# Side-chain chemistry at a nanobody interface with archaeal PurS

A protein surface that mixes charged and nonpolar groups poses a chemical problem: a binder must cover the hydrocarbon without stranding polar atoms away from water. The site studied here, on the archaeal phosphoribosylformylglycinamidine synthase subunit PurS, combined a largely charged helix, an exposed strand and neighbouring loops. All structures and changes in binding came from computation, and none was measured.

Target sequence: MAGLPRFRIDVFITNKPAIRDPEGESILEDLVILNGFESVKSIRTGKVLAMEIEAENVEIAKSKVIEMCDSLRLYNPVVSSCSVRVAGG

Starting nanobody sequence: QVQLQESGGGLVQAGGSLRLSCAASGRNFKVLLMGWYRQAPGKERELVATIGSSRGADYADSVRGRFTIARDNAKNTVYLQMNSLNPEDTAVYYCNANVFDFEETETYDYWGQGTQVTVSS

The predicted pose of the binder on its target:
Amino acid sequence: MAGLPRFRIDVFITNKPAIRDPEGESILEDLVILNGFESVKSIRTGKVLAMEIEAENVEIAKSKVIEMCDSLRLYNPVVSSCSVRVAGG
Amino acid sequence: QVQLQESGGGLVQAGGSLRLSCAASGRNFKVLLMGWYRQAPGKERELVATIGSSRGADYADSVRGRFTIARDNAKNTVYLQMNSLNPEDTAVYYCNANVFDFEETETYDYWGQGTQVTVSS
């Protein structure tokens, strides 16, 4: 007997373009460019919250995920952007 | 998709007060954060105050204790009460709203047109 459907949802959190990303700058200059990949013009880092959530449908799942991220302050919306994607979709 | 309507700017004497307001309108979004930024001539735009739907207010050090941000969630409207104004507060004040768009499943920033605040000595 199966419970509620289970969804894999990825939350991508990256700094907004105007916010410096020293880790990405370092990877680009100190590794990627130095090793001959000069066509790479920029690198930005971020984090992914990869989760499984049970919900009645995918739209409810996405809604619950963004509400959780906001209410628990899992990222700072002043300096970061957030994107919600259904994984494997 | 979201429109911001600002009001309340103007000319005021040092020591005086002004109240700015900004209303967000549109469909199929959730307002996560609203706030005010300002830009004085020759300076970069700077954060003044923010207020979230599920979090309290935050202020820049230069305005803490003098400015108060408040939000009416039913109207998606934010207010900035500015007291004890001094000439260094002279700037264009911009309303900002950070929203989650349920169709695109992404957050976006929207900006108002700006309202001039001028504090004379």

Numbering ran sequentially along each chain, without an antibody numbering scheme. Every change was made in the nanobody, and each mutant was built from and compared with the current lead, initially the starting design.

## 1. Position 33

The change was leucine 33 to asparagine, and the predicted hold on the target was looser. In CDR1, Leu33 had packed against the target's Pro77 and Val78. The mutant could not be placed reliably, but a polar amide may have been a poor substitute on this nonpolar patch, at least in the starting design.

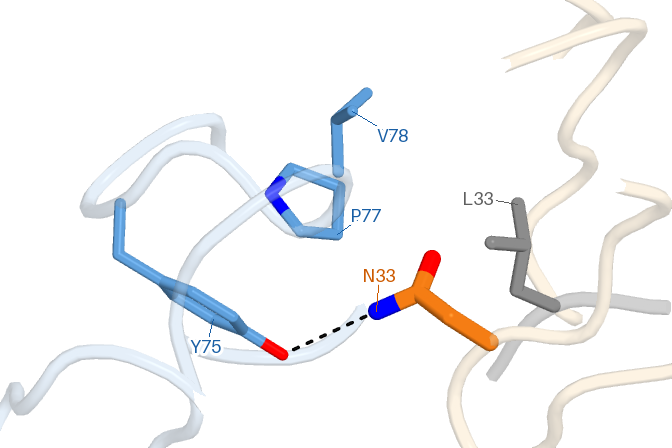
Leucine 33 to asparagine beside target Tyr75, Pro77 and Val78, with the old side chain gray, the new one orange and target residues blue. In every panel, a dashed line is a polar contact in that particular model; the discussion ignores those that don't recur across predictions.

## 2. Positions 32 and 109

When leucine 32 to phenylalanine and aspartate 109 to tryptophan were introduced, binding was predicted to weaken. Leu32 had rested on the target's Asp70, while Asp109 in CDR3 formed a salt bridge with target Lys16. No dependable pose emerged. Tryptophan could not preserve that charge pair, although added bulk at either position might also have mattered.

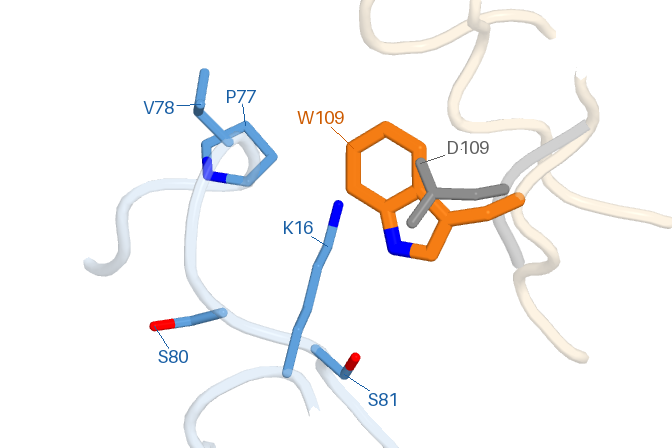
Aspartate 109 to tryptophan, laid onto the earlier pose, near target Lys16, Pro77 and Val78.

## 3. Positions 54, 98 and 100

With serine 54 to leucine, asparagine 98 to aspartate and phenylalanine 100 to tryptophan in place, the modelled nanobody plausibly bound worse. Ser54 and Asn98 had only grazed the target, whereas Phe100 lay against its Ile66 and Val84. The larger indole may have fitted poorly there, but the uncertain pose left the cause open.

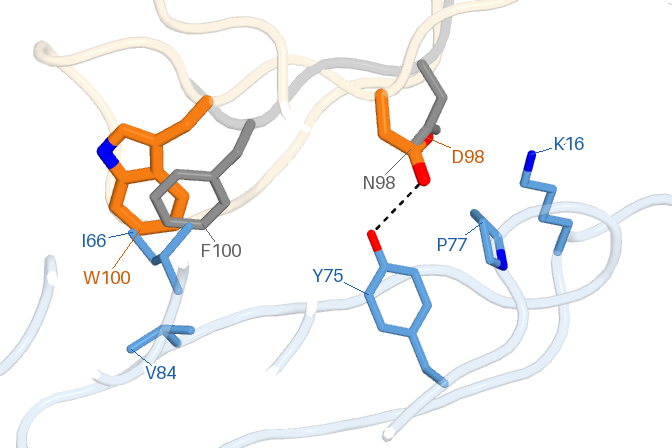
Phenylalanine 100 to tryptophan and asparagine 98 to aspartate near target Lys16, Ile66, Tyr75 and Val84.

## 4. Positions 33, 100 and 106

A mutant combining leucine 33 to phenylalanine, phenylalanine 100 to alanine and glutamate 106 to tyrosine was predicted to bind more weakly than the current lead. Alanine removed the ring that had covered target Ile66 and Val84, a plausible cost. Packing by Leu33, and by Glu106 on target Ser83, was also at stake, and no convincing complex was obtained.

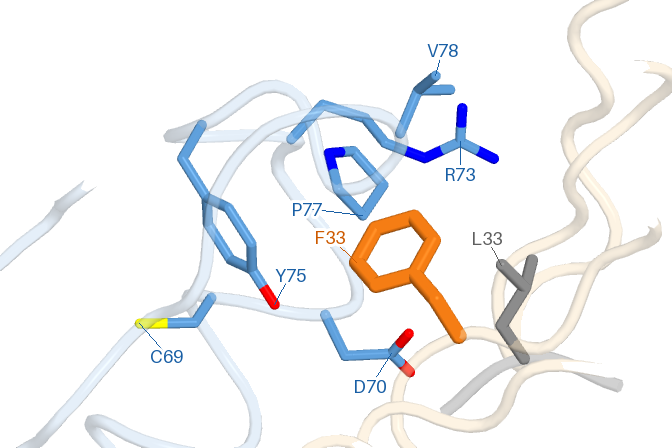
Leucine 33 to phenylalanine beside target Asp70, Tyr75, Pro77 and Val78.

## 5. Positions 33, 100 and 102

The changes were leucine 33 to tyrosine, phenylalanine 100 to tyrosine and phenylalanine 102 to threonine; the computed hold was looser. Phe102 had merely brushed the target's Ser63 and Ile66. Both tyrosines brought hydroxyl groups to nonpolar contacts, perhaps unfavourably, though the mutant's position was too uncertain to tell.

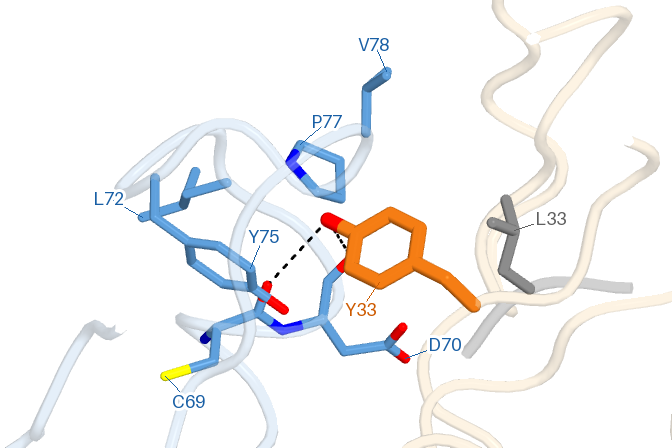
Leucine 33 to tyrosine beside target Asp70, Tyr75, Pro77 and Val78.

## 6. Positions 100, 105 and 109

On introducing phenylalanine 100 to leucine, threonine 105 to aspartate and aspartate 109 to asparagine, binding was expected to weaken. Thr105 had packed on target Lys62 and Val84 and hydrogen-bonded to the latter's backbone. The mutant gave no trustworthy pose. Losing the ring at 100 or the charge facing target Lys16 could have contributed, but no change was isolated.

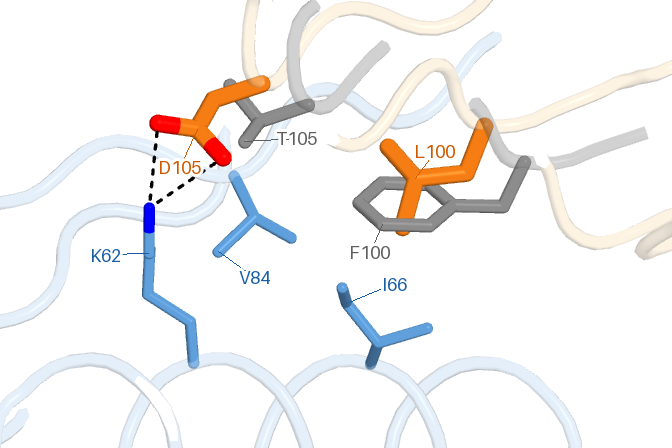
Threonine 105 to aspartate and phenylalanine 100 to leucine near target Lys62, Ile66 and Val84.

## 7. Positions 32, 54, 100 and 106

Carrying leucine 32 to valine, serine 54 to tryptophan, phenylalanine 100 to glutamate and glutamate 106 to histidine, the nanobody probably bound worse in the model. Its placement was unresolved. A carboxylate facing target Ile66 and Val84 would be costly to strip of water, and tryptophan might have crowded CDR2 near target Ser71.

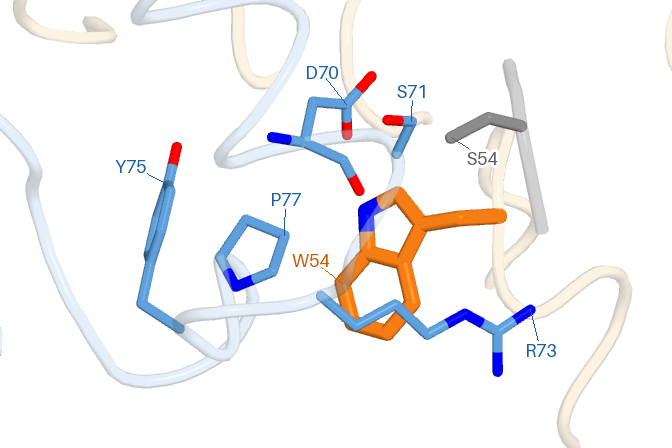
Serine 54 to tryptophan, laid onto the earlier pose, near target Asp70, Ser71 and Arg73.

## 8. Positions 56, 106 and 109

Together, glycine 56 to glutamine, glutamate 106 to asparagine and aspartate 109 to tryptophan gave weaker predicted binding than the current lead. Gly56 had been at the margin of target Arg73, and Glu106 against target Ser83. Without a reliable pose, the recurring loss of the salt bridge to target Lys16 was only suggestive.

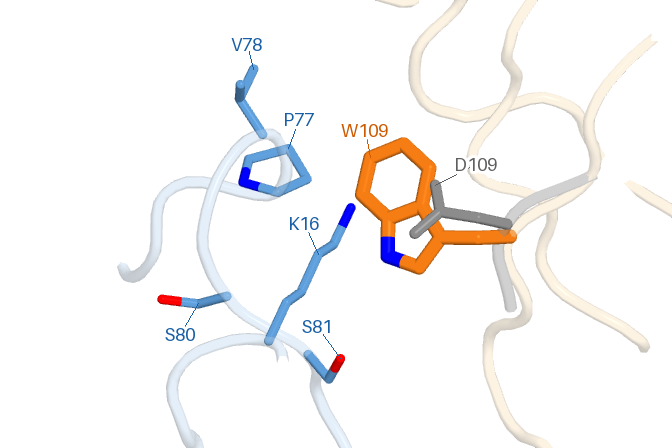
Aspartate 109 to tryptophan, superimposed on the earlier pose, near target Lys16, Ser80 and Ser81.

## 9. Position 33

The change was leucine 33 to valine, and the modelled grip was looser. Valine remained nonpolar but was shorter and branched nearer the backbone. Although no firm pose was found, the result suggested that reach or shape mattered beside target Pro77 and Val78.

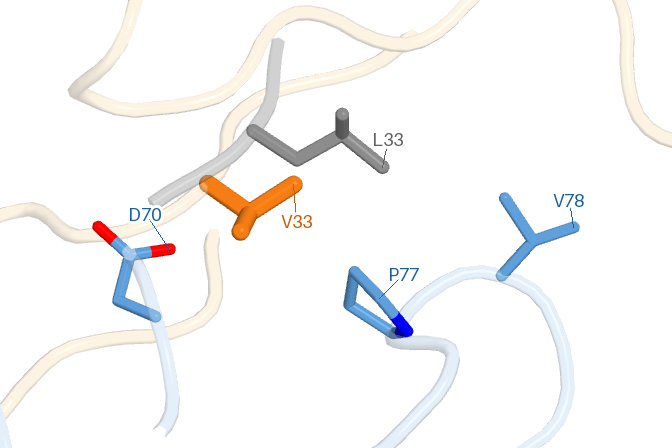
Leucine 33 to valine beside target Asp70, Pro77 and Val78.

## 10. Positions 55, 101 and 105

When arginine 55 to glycine, aspartate 101 to asparagine and threonine 105 to aspartate were introduced, binding was predicted to improve. Asp105 gave up threonine's side-chain hydrogen bond but gained a salt bridge with target Lys62, keeping the backbone pairing with target Val84. Removing Arg55 sacrificed a hydrogen bond to target Asp70 and packing on target Arg73, yet also separated two positive charges. Position 101 made no lasting contact either way. Both electrostatic effects could have helped, and all three changes were carried forward.

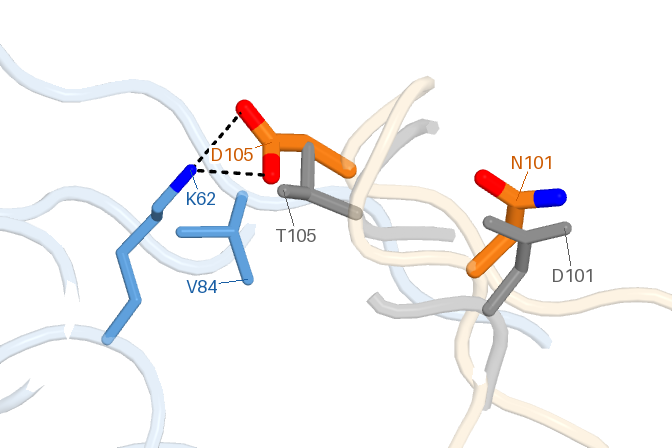
Threonine 105 to aspartate and aspartate 101 to asparagine, with target Lys62 and Val84.

## 11. Position 52

With glycine 52 to asparagine in place, the modelled nanobody plausibly bound better. Glycine had made no persistent contact, whereas the amide hydrogen-bonded to the backbone of target Asp70. Elsewhere, Ser53 gained a backbone hydrogen bond to Asp70, Leu32 packed on target Ile66 and Asn98 hydrogen-bonded to target Tyr75. One small polar side chain thus seemed to settle all three binding loops, and this mutant became the current lead.

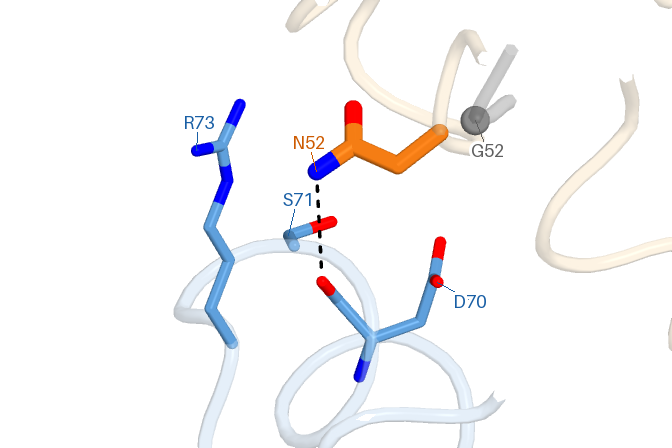
Glycine 52 to asparagine beside target Asp70, Ser71 and Arg73.

## 12. Positions 54 and 56

A mutant with serine 54 to glycine and glycine 56 to asparagine was predicted to bind more strongly than the current lead. Gly54 relinquished most of serine's packing on target Ser71. Asn56, however, hydrogen-bonded to the Ser71 backbone and lay against target Arg73, which a neutral amide could approach without repulsion. Glycine may also have eased the CDR2 turn. Both changes were retained.

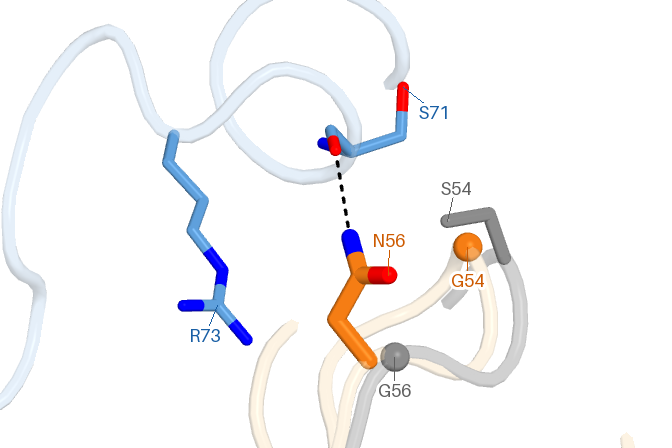
Glycine 56 to asparagine and serine 54 to glycine beside target Ser71 and Arg73.

## 13. Positions 30, 52 and 105

The changes were lysine 30 to tyrosine, asparagine 52 to glycine and aspartate 105 to threonine; the predicted hold was looser. Tyr30 packed along the target helix and hydrogen-bonded to its Asp70, but forfeited the salt bridge to target Glu67. The reversions removed Asn52's hydrogen bond and the bridge to target Lys62. Nanobody Asp58 also lost a salt bridge with target Arg73, and the contacts previously gained by Leu32 and Ser53 disappeared. Extra packing, including by Leu33 and Phe102, apparently did not compensate.

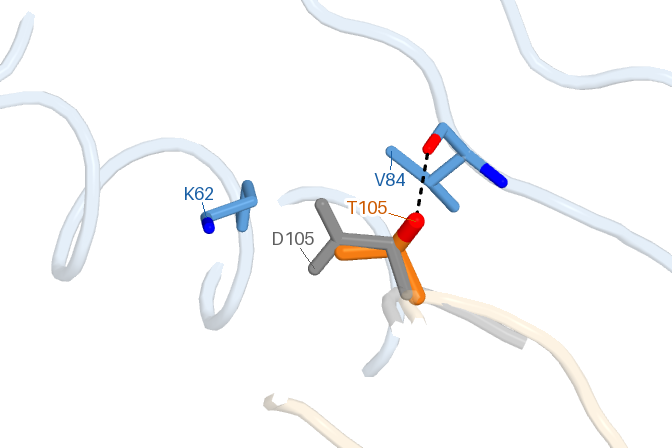
Aspartate 105 to threonine beside target Lys62 and Val84.

## 14. Positions 52, 54 and 58

On introducing asparagine 52 to phenylalanine, glycine 54 to serine and aspartate 58 to asparagine, binding was expected to weaken sharply. No credible pose remained. Phenylalanine could not donate the side-chain hydrogen bond to target Asp70, and Asn58 lacked the charge that had paired with target Arg73, so CDR2 probably lost its anchorage.

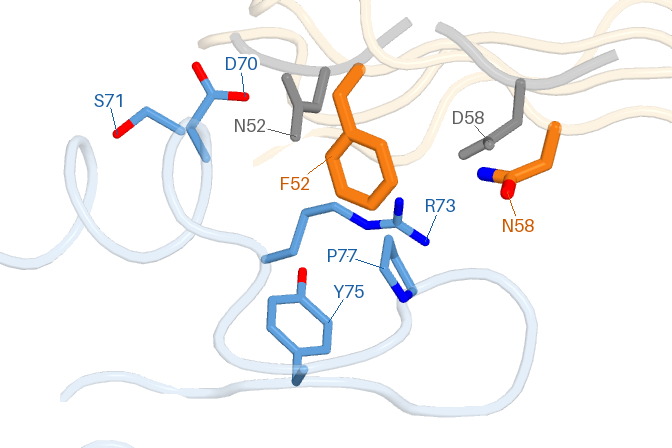
Asparagine 52 to phenylalanine and aspartate 58 to asparagine near target Asp70, Ser71 and Arg73.

## 15. Positions 33 and 105

With leucine 33 to lysine and aspartate 105 to leucine in place, the nanobody probably bound far worse in the model. One change put charge where leucine had met target Pro77; the other put hydrocarbon where aspartate had paired with target Lys62. Either mismatch might have been responsible, since the complex could not be modelled reliably.

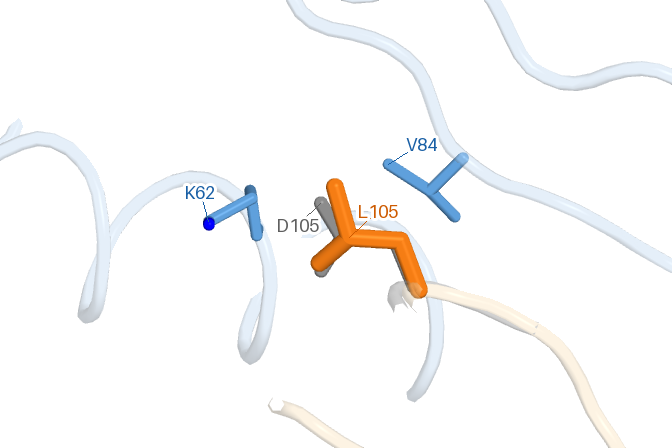
Aspartate 105 to leucine beside target Lys62 and Val84.

## 16. Positions 52, 98 and 105

Combining asparagine 52 to aspartate, asparagine 98 to tryptophan and aspartate 105 to glutamine gave much weaker predicted binding than the current lead. The pose was indeterminate. Aspartate replaced a hydrogen-bond donor with a negative charge beside target Asp70, while glutamine could not form the salt bridge to target Lys62. Tryptophan may also have overfilled the space by target Tyr75 and Pro77.

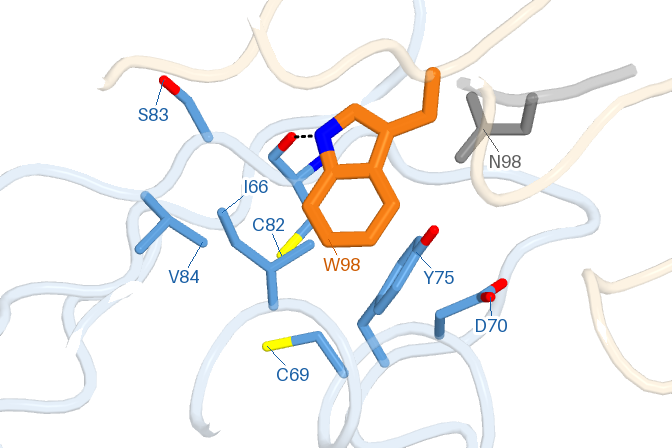
Asparagine 98 to tryptophan among target Ile66, Asp70, Tyr75 and Val84.

## 17. Positions 28, 53, 55 and 101

The changes were asparagine 28 to glycine, serine 53 to threonine, glycine 55 to arginine and asparagine 101 to serine; the computed hold was tighter. Thr53 preserved serine's hydrogen bonding to target Asp70, and the other positions made no sustained contact, so the restored Arg55 no longer pressed on target Arg73. Asp105 stopped packing on target Val84. These contacts did not explain the gain, but all four changes were carried forward.

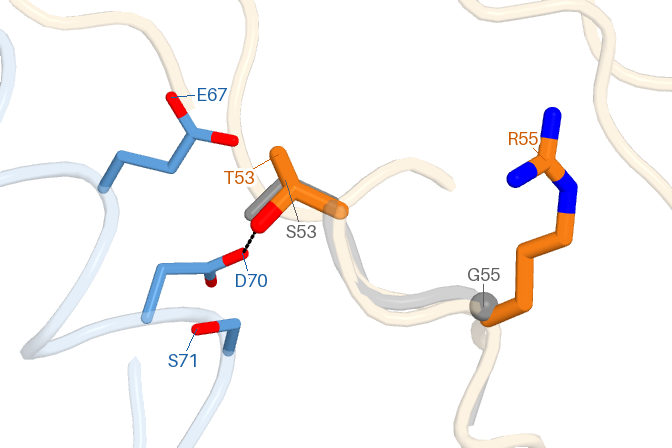
Serine 53 to threonine and glycine 55 to arginine near target Glu67, Asp70 and Ser71.

## 18. Position 33

When leucine 33 to asparagine was introduced into this lead, binding was predicted to stay about the same. Asn33 still packed on target Pro77 and added a backbone hydrogen bond with target Asp70, while Asn98 regained its bond to target Tyr75. The contrast with the first mutant suggested that the remodelled interface depended less on leucine. The change was not kept.

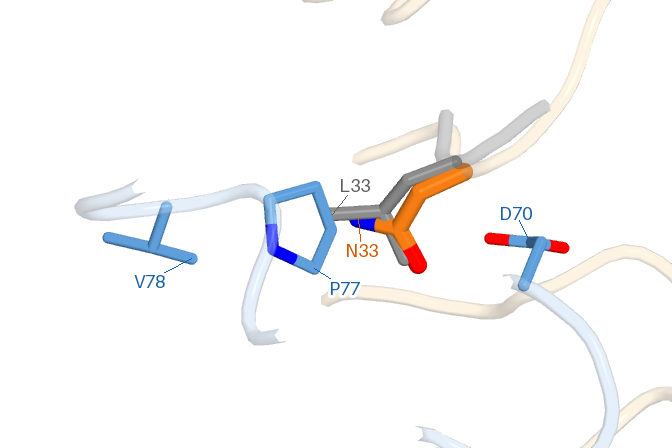
Leucine 33 to asparagine beside target Asp70, Pro77 and Val78.

## 19. Position 29

With phenylalanine 29 to isoleucine in place, the modelled nanobody plausibly bound about as well as the current lead. Neither side chain in CDR1 engaged the target persistently. Asn98 again hydrogen-bonded to target Tyr75, without evident benefit, and the lead was unchanged.

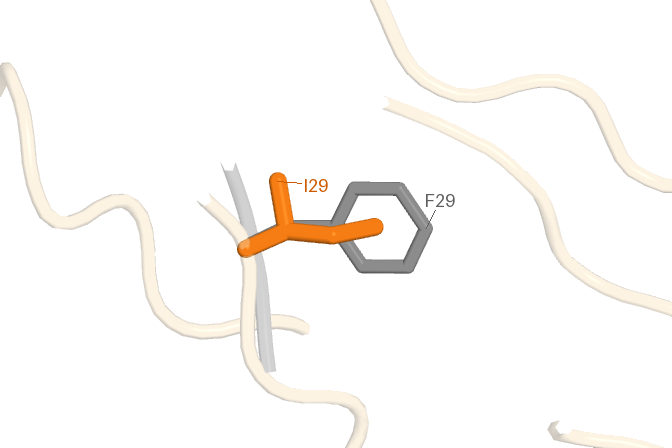
Phenylalanine 29 to isoleucine, with no target residue close enough to be drawn.

## The resulting design and the requirements of the site

Mutant 17 was the best overall. It was predicted to bind far better than the starting design, although its interface was modelled with only moderate confidence. It differed from the start by Gly28, Asn52, Thr53, Gly54, Asn56, Ser101 and Asp105.

Final nanobody sequence: QVQLQESGGGLVQAGGSLRLSCAASGRGFKVLLMGWYRQAPGKERELVATINTGRNADYADSVRGRFTIARDNAKNTVYLQMNSLNPEDTAVYYCNANVFSFEEDETYDYWGQGTQVTVSS

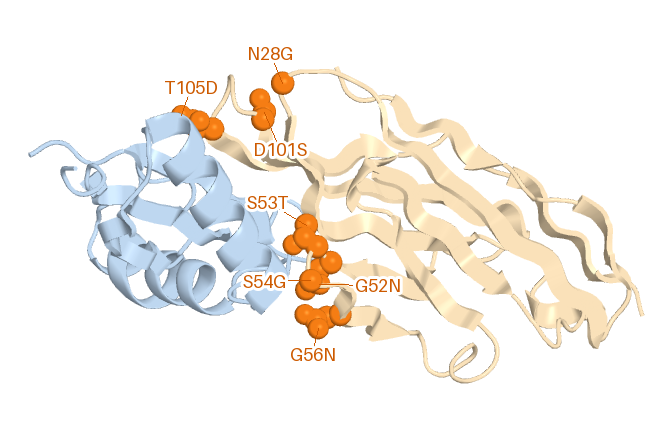
The whole final complex, with the target pale blue, the nanobody pale orange and side chains that differ from the start as orange spheres.

The predictions favoured small polar groups in CDR2. Asn52, the only change to improve predicted binding by itself, joined a hydroxyl-bearing residue at 53 in engaging target Asp70, while Asn56 lay against target Arg73. Complementary charges completed the polar interface: nanobody Lys30, Asp58, Asp105 and Asp109 paired with target Glu67, Arg73, Lys62 and Lys16, respectively.

The favoured packing placed nanobody Phe100 over target Ile66 and Val84, Leu32 against target Ile66 and Asp70, and Leu33 on target Pro77, where asparagine was tolerated only in the improved design. CDR3 also bound along the target strand, with the backbones of Asp105 and Thr107 paired to target Val84 and Cys82, and Glu106 resting on target Ser83.

The predictions argued against removing the salt bridges, replacing Phe100, placing a ring or an acid at 52, or adding bulk at 33, 54 or 98. Because these warnings came from combined changes, often without a reliable pose, they were weaker evidence than the predicted benefit of a small hydrogen-bond donor at position 52.